The nanobody in this study covered a patch of a cyanobacterial S1 RNA-binding domain-containing protein where strands and loops meet a helical stretch. On this surface, several acidic side chains lie among hydrophobic ones, including a tryptophan and a leucine. All structures and changes in binding described here were calculated, and none was measured.

Target: MKTLKLGQLVDGTIRGIKPYGVLVDIGGYYALFHINPISQLAINHREEVFQVDDWIRAMIVWIDVEKGRVSLSTSDLETEPGDMLRDPLGVYEKAEEMADEYYQKVLSKQEAE

Starting nanobody: EVQLQASGGGFVQPGGSLRLSCAASGATSSSYTMGWFRQAPGKEREFVSAIRVGSGETHYYADSVKGRFTISRDNSKNTVYLQMNSLRAEDTATYYCAWDPRRYFLGGSAYWGQGTQVTVSS

Folding the sequences together gives this model.
């Protein structure tokens, strides 16, 4: 079983779209994508952004090892609010840099001793 | 109905080059995204590169291929090419071409080709 870490980028496939989130298959784990972490701009309906079978790239922002669940974010990868609505491929292209910045500023402090 | 024909795969040694082609037939939209994903055994699909076509062209590359791969388009043939230079063992995969008329997310609304095998081994 592969080891997942906060701030890690994963590729996934959309498997289901639910009122409370989007189910993503990330190769050995299923992740839930709540509506708020998709874009810094408010989204009323996740189908405005995603369809079943879409490829996505997202950052792991929470891990429950006991239940085998992870939570994803693309809003924290946006250079400008709403980039996931306008140019998701551009968000994915810059994702490594943005995830490194977010990890250093936010997630590493949550993991600190 | 859009149909995609991908070609150009093969066996090469590390450091070698290959050029993949993908021709789309039946595509009528003047605005679309066309590009490449790859999948190695036991791994999920990985985005490689794409061209978004509209009033101009925007090119996208995965970090793992930037500087080594170049995507291009032949305006007259509705065909995209992926020039793959400085190939490495980790580039070994089946490469799938995709065409998406309405969305940036190559997947649910995309048309997919059959795939072409690229194998990089000494």
């Amino acid at each position: 079983m592969k080891t997942l870490k906060l701030g890690q980028l994963v590729d996934g496939t959309i498997r289901g779209i639910k009122p409370y989130g989007v189910l993503v298959d990330i190769g050995g784990y299923y992740a839930l994508f709540h509506i708020n972490p998709i874009s810094q701009l408010a989204i009323n309906h996740r189908e405005e952004v995603f369809q079943v079978d879409d490829w996505i790239r997202a950052m792991i922002v929470w891990i429950d090892v006991e239940k085998g669940r992870v939570s994803l974010s693309t809003s924290d990868l946006e250079t400008e609010p709403g980039d996931m609505l306008r140019d998701p491929l551009g968000v994915y292209e810059k994702a490594e840099e943005m995830a490194d910045e977010y990890y250093q500023k936010v997630l590493s402090k949550q993991e600190a001793e | 109905e859009v149909q995609l024909q991908a070609s150009g795969g093969g066996f090469v040694q590390p450091g070698g080059s290959l050029r993949l082609s993908c021709a789309a037939s039946g595509a009528t939209s003047s605005s679309y995204t066309m590009g490449w994903f790859r999948q190695a055994p036991g791994k999920e699909r990985e985005f490689v590169s794409a061209i978004r076509v509209g009033s101009g062209e925007t090119h996208y590359y995965a970090d793992s291929v930037k500087g080594r791969f170049t995507i291009s388009r032949d305006n007259s043939k509705n065909t995209v090419y992926l020039q793959m230079n400085s190939l490495r063992a980790e580039d070994t995969a089946t490469y799938y071409c995709a065409w998406d008329p309405r969305r940036y997310f190559l997947g649910g609304s995309a048309y997919w080709g059959q795939g072409t095998q690229v194998t990089v081994s000494s």

Numbering runs sequentially along each chain and follows no antibody scheme. Each mutant was made from, and compared with, the current lead, initially the starting nanobody. Residues belong to the nanobody unless assigned to the target.

## Mutant 1: L106I and S109R

In CDR3, L106 grazed target W55, and the backbone of S109 hydrogen-bonded to target Q51. With L106I and S109R, computed binding went down sharply. No reliable pose emerged, so neither replacement could be singled out.

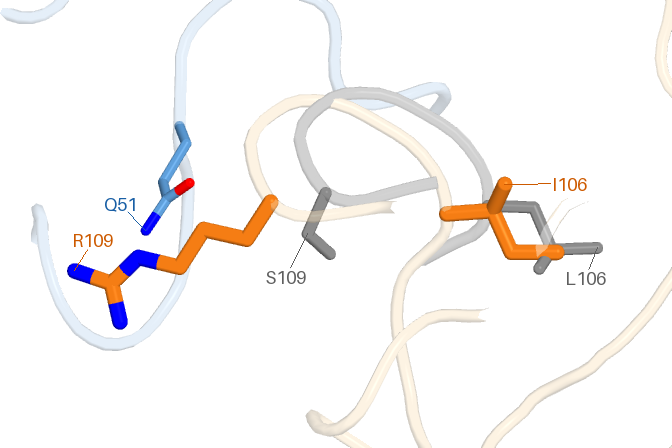
L106I and S109R near target Q51, with old side chains in gray, new ones in orange and target residues in blue. In every panel, a dashed line is a polar contact in that particular model; the text follows the consensus of the predictions, so the two can differ.

## Mutant 2: G108M

G108M added a long side chain to a CDR3 glycine whose backbone hydrogen-bonded to target D54. The calculation strongly disfavored it and found no convincing pose. Methionine probably lacked room where the loop ran so close to the target.

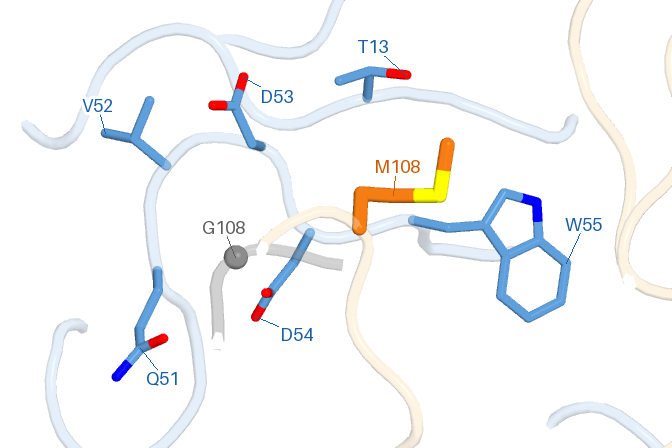
G108M laid onto the earlier pose, beside target D53, D54 and W55.

## Mutant 3: F105H

F105H replaced a CDR3 phenylalanine that rested against target V49, F50 and P88. The modelled interface improved, making this the current lead. Histidine kept those contacts, reached target D54 and hydrogen-bonded to the backbone of target V49. A ring that could both pack and hydrogen-bond apparently suited this partly polar site, even though D100 now lay near the like-charged target D54.

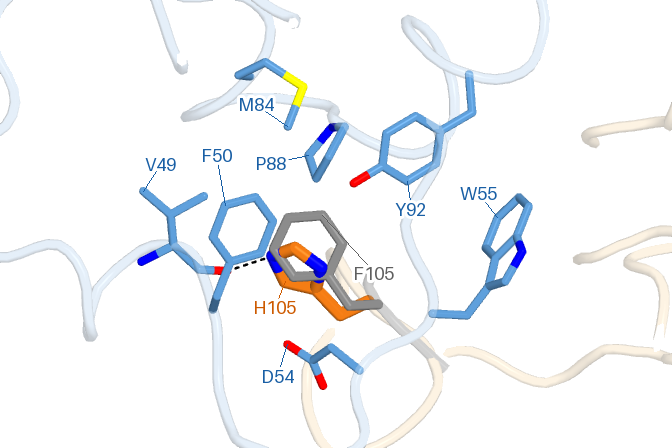
F105H among target V49, F50, D54 and P88.

## Mutant 4: R102F and Y104W

R102F and Y104W both altered CDR3. R102 had made a salt bridge with target D54 and a hydrogen bond with target Q51, while Y104 lay against target R86 and P88. The mutant came out far behind in the prediction, without a dependable pose. Losing the salt bridge or enlarging the ring could each have contributed.

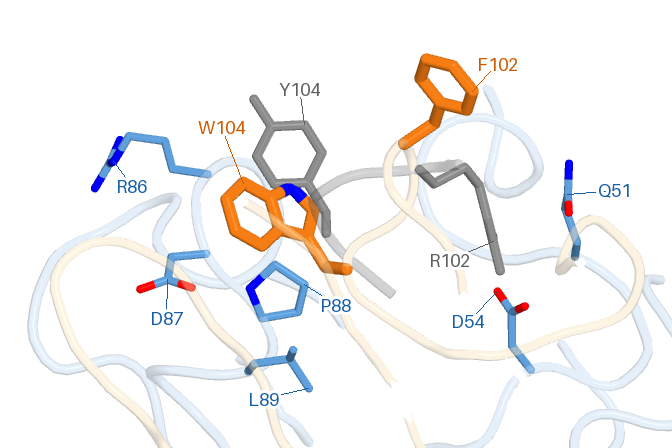
R102F and Y104W with target Q51, D54, R86 and P88.

## Mutant 5: T33M and T58R

T33 in CDR1 only brushed target L89, and T58 in CDR2 had no lasting contact. With T33M and T58R, computed binding went up, and both were carried forward. M33 packed against target L89, as did framework F47, while R58 formed salt bridges with target D87 and E93. Y60 lost its contact with target E93. The longer side chains seemed to reach well-matched partners, though their shares of the gain could not be separated.

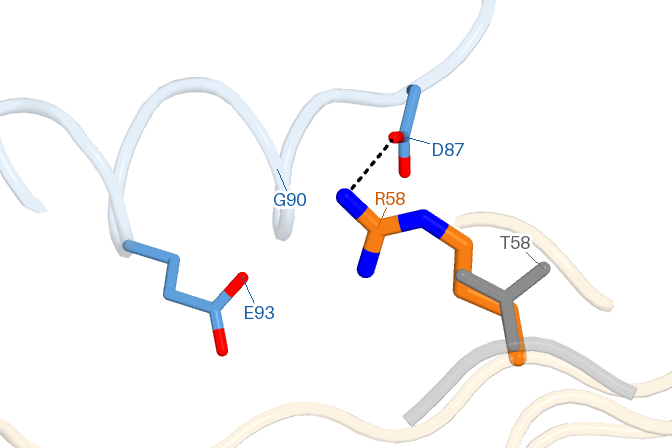
T58R with target D87, G90 and E93.

## Mutant 6: H105F and G108M

H105F removed the histidine that hydrogen-bonded to target V49, and G108M changed the glycine bonded to target D54. The modelled interface deteriorated severely, leaving no trustworthy pose. G108M had been strongly disfavored alone and might have sufficed to cause this.

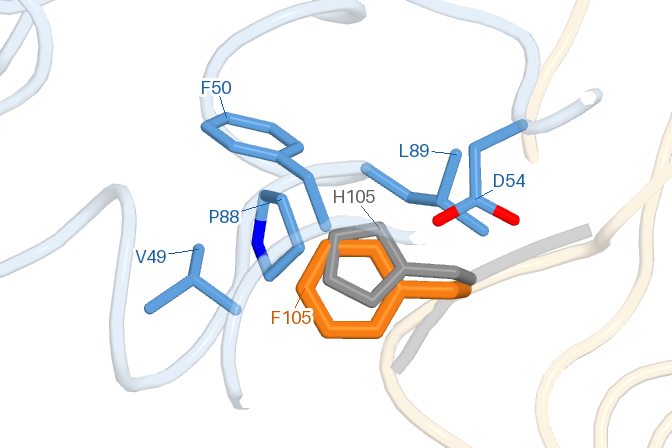
H105F near target V49, F50, D54 and P88.

## Mutant 7: Y104G and S109R

Y104G removed the ring lying against target R86 and P88, and S109R replaced the serine hydrogen-bonded to target Q51. This pair came out ahead in the prediction and became the current lead. G104 only skimmed target P88 and L89, while R109 packed against target Q51. These contacts did not explain the gain, although glycine may have let CDR3 settle more comfortably. S109R had also been in mutant 1, so it was evidently tolerated in at least one setting.

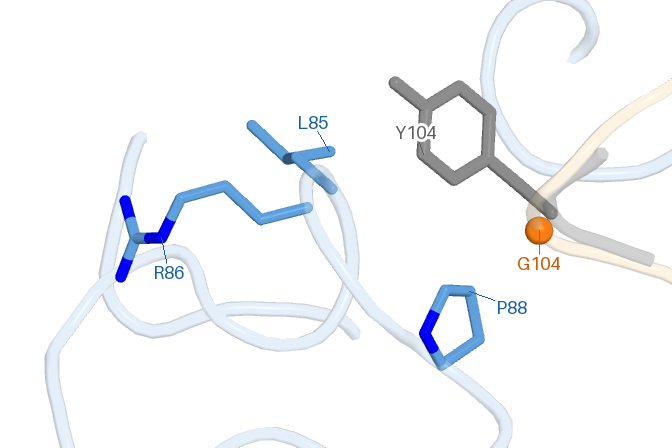
Y104G beside target L85, R86 and P88.

## Mutant 8: G107V and G108S

G107V and G108S gave side chains to adjacent CDR3 glycines, the first lightly touching target D53 and D54, the second hydrogen-bonded to target D54. Computed binding went down. V107 packed against target D53, and S108 met target W55 and made a backbone hydrogen bond with target D53. However, H105 lost target F50 and D54, and R109 traded target Q51 for D53. The loop's rearrangement apparently cost more than the new contacts returned.

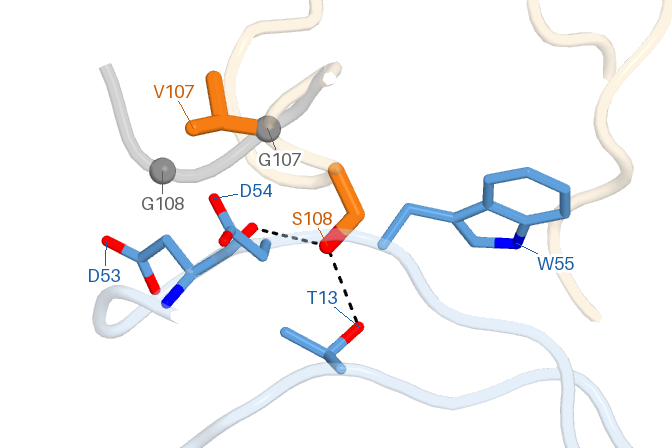
G107V and G108S near target D53, D54 and W55, with the old binder laid onto the new pose.

## Mutant 9: R102K and R109L

R102K and R109L replaced arginines that both touched target Q51, with R102 also forming a salt bridge to target D54. The pair was heavily disfavored by the calculation, and no clear pose was found. Lysine kept the charge but perhaps not the geometry of arginine, or the leucine may have been responsible.

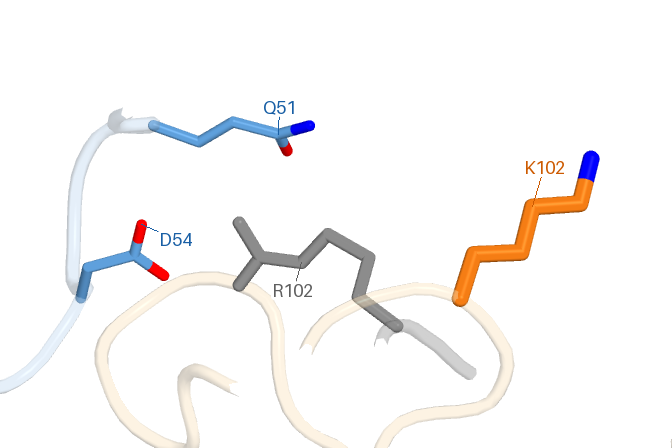
R102K laid onto the earlier pose, with target Q51 and D54.

## Mutant 10: R58T and H105F

R58T and H105F restored the starting residues in place of the arginine bridging target D87 and E93 and the histidine bonded to target V49. Computed binding fell steeply, and the pose became uncertain. Removing polar anchors from separate parts of the interface was the likely cause.

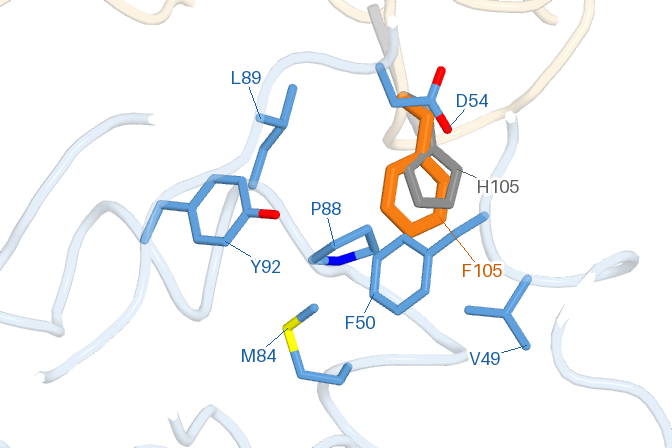
H105F with target V49, F50, D54 and P88.

## Mutant 11: G104L and G107R

G104L and G107R enlarged CDR3 glycines that made only glancing contact, G104 with target P88 and L89, and G107 with target D53 and D54. The mutant finished far behind in the prediction, with no settled pose. Although arginine might have complemented the aspartates, added bulk or lost flexibility at either position may have mattered more.

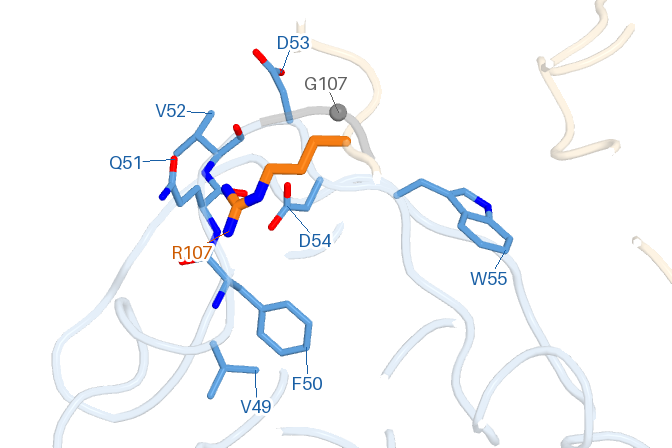
G107R laid onto the earlier pose, near target D53 and D54.

## Mutant 12: P101K and H105F

P101K changed a CDR3 proline with no stable target contact, while H105F replaced the histidine nestled against target V49, F50, D54 and P88. The modelled interface deteriorated greatly. K101 found no partner, F105 left the histidine's site for target L89, and L106 lost a backbone hydrogen bond to target W55. Histidine probably helped position the loop, though proline's rigidity may also have counted.

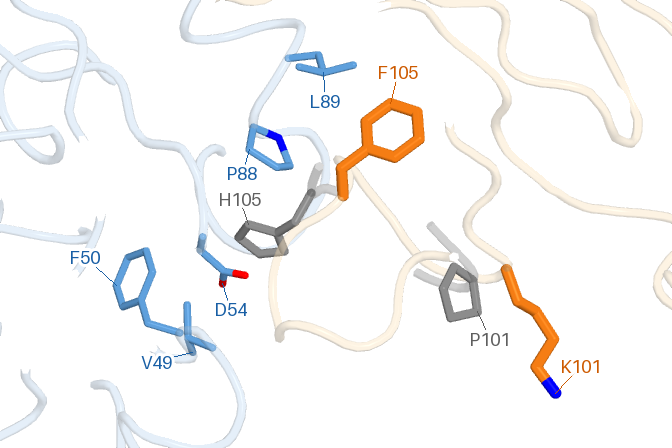
P101K and H105F, with target V49, F50, P88 and L89.

## Mutant 13: H105K and R109S

H105K replaced the same histidine, and R109S replaced the arginine lying against target Q51. The calculation disfavored the pair. K105 hydrogen-bonded to the backbone of target E48 and V49 and still touched target P88, but no longer packed against target F50 or D54. S109 hydrogen-bonded to target Q51, and M33 lost target L89. The added hydrogen bonds seemingly did not make up for the lost packing.

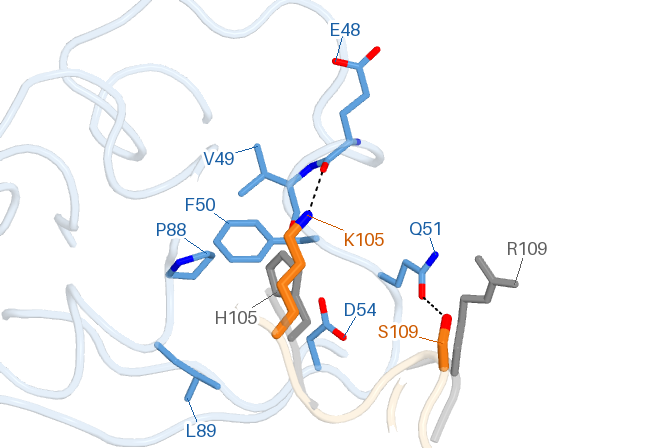
H105K and R109S with target E48, V49, F50 and Q51.

## Mutant 14: G104P and L106M

G104P replaced the glycine skimming target P88 and L89, and L106M replaced the leucine whose backbone paired with target W55. Computed binding dropped a long way, and no credible pose remained. Proline may have restricted the loop's shape, but methionine's part was unresolved.

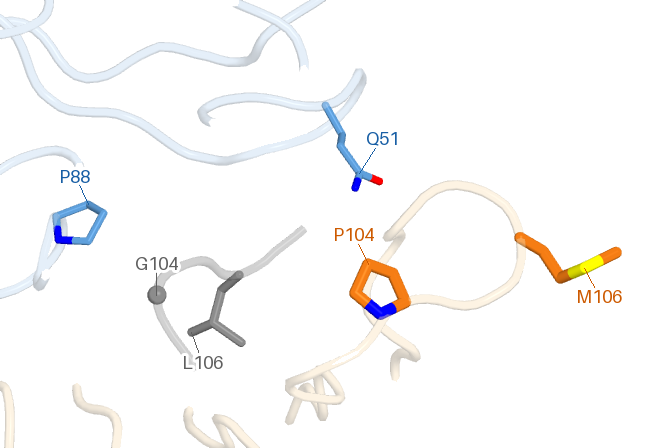
G104P and L106M laid onto the earlier pose, with target Q51 and P88.

## Mutant 15: R58L

R58L put a branched hydrophobic side chain in place of the arginine paired with target D87 and E93. It came out far behind in the prediction. L58 hardly reached target E93 and the pose shifted, separating Y60 from target D87 and F47 from target L89. A new salt bridge between E44 and target R15 did not compensate, suggesting that R58 had helped hold the nanobody in place.

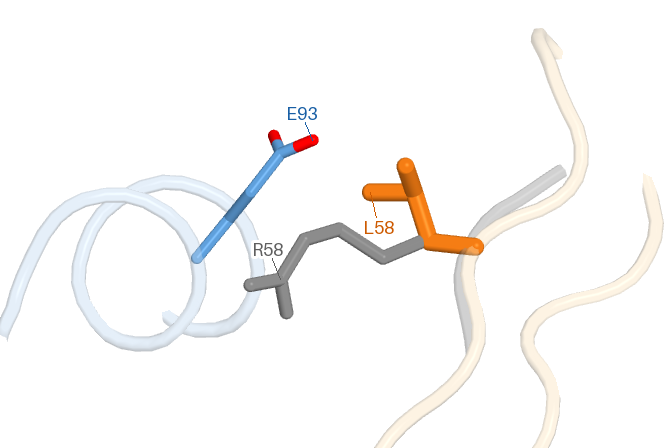
R58L beside target E93, with the old binder laid onto the new pose.

## Mutant 16: R58M

R58M exchanged the same salt-bridging arginine for a long, flexible, uncharged residue. The modelled interface deteriorated, though less than with leucine. M58 packed against target E93, but the pose again shifted and the same Y60 and F47 contacts disappeared. Length apparently recovered some contact without standing in for the charge.

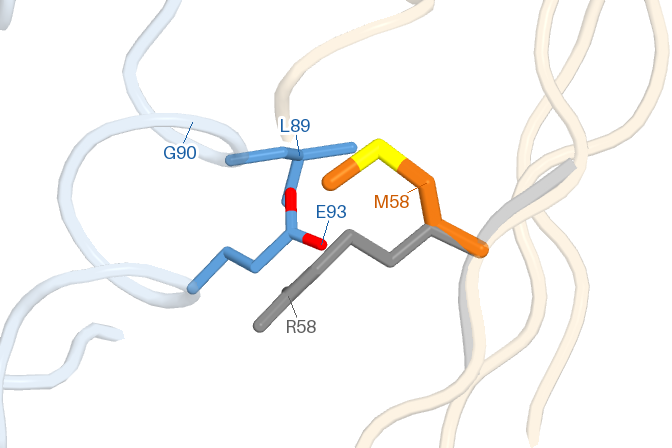
R58M near target L89, G90 and E93, with the old binder laid onto the new pose.

## What the predictions favored

The best design was mutant 7, which carried T33M, T58R, Y104G, F105H and S109R. Its interface was modelled with confidence, and its computed binding was far better than that of the starting nanobody.

Final nanobody: EVQLQASGGGFVQPGGSLRLSCAASGATSSSYMMGWFRQAPGKEREFVSAIRVGSGERHYYADSVKGRFTISRDNSKNTVYLQMNSLRAEDTATYYCAWDPRRGHLGGRAYWGQGTQVTVSS

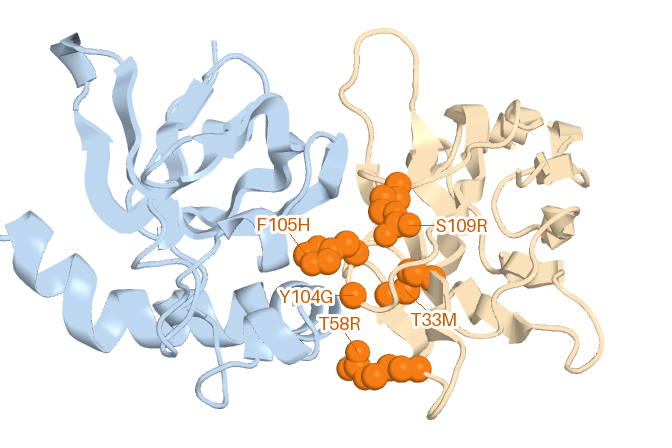
The final complex, with the target in pale blue, the nanobody in pale orange and side chains that differ from the start as orange spheres.

The predictions favored arginine at 58, facing target D87 and E93, and histidine at 105, where a ring could pack near target F50 and P88 while bonding to the backbone of target V49. These positions had the clearest support from single replacements.

Around them, the favored design placed R52 and Y60 at target D87, the hydrophobic M33 and F47 at target L89, and the aromatic F37 and F47 at target W55. R102 paired with target D54, R109 lay against target Q51, and the backbones of L106 and G108 bonded to target W55 and D54. Most of these residues were never varied alone, so their individual worth remained uncertain.

The calculation also favored keeping glycine at 104, 107 and 108, although only 108 was tested by itself. Its advice for this target was to avoid bulk at those positions, uncharged residues at 58, and replacements that gained a local contact at the price of dislodging H105.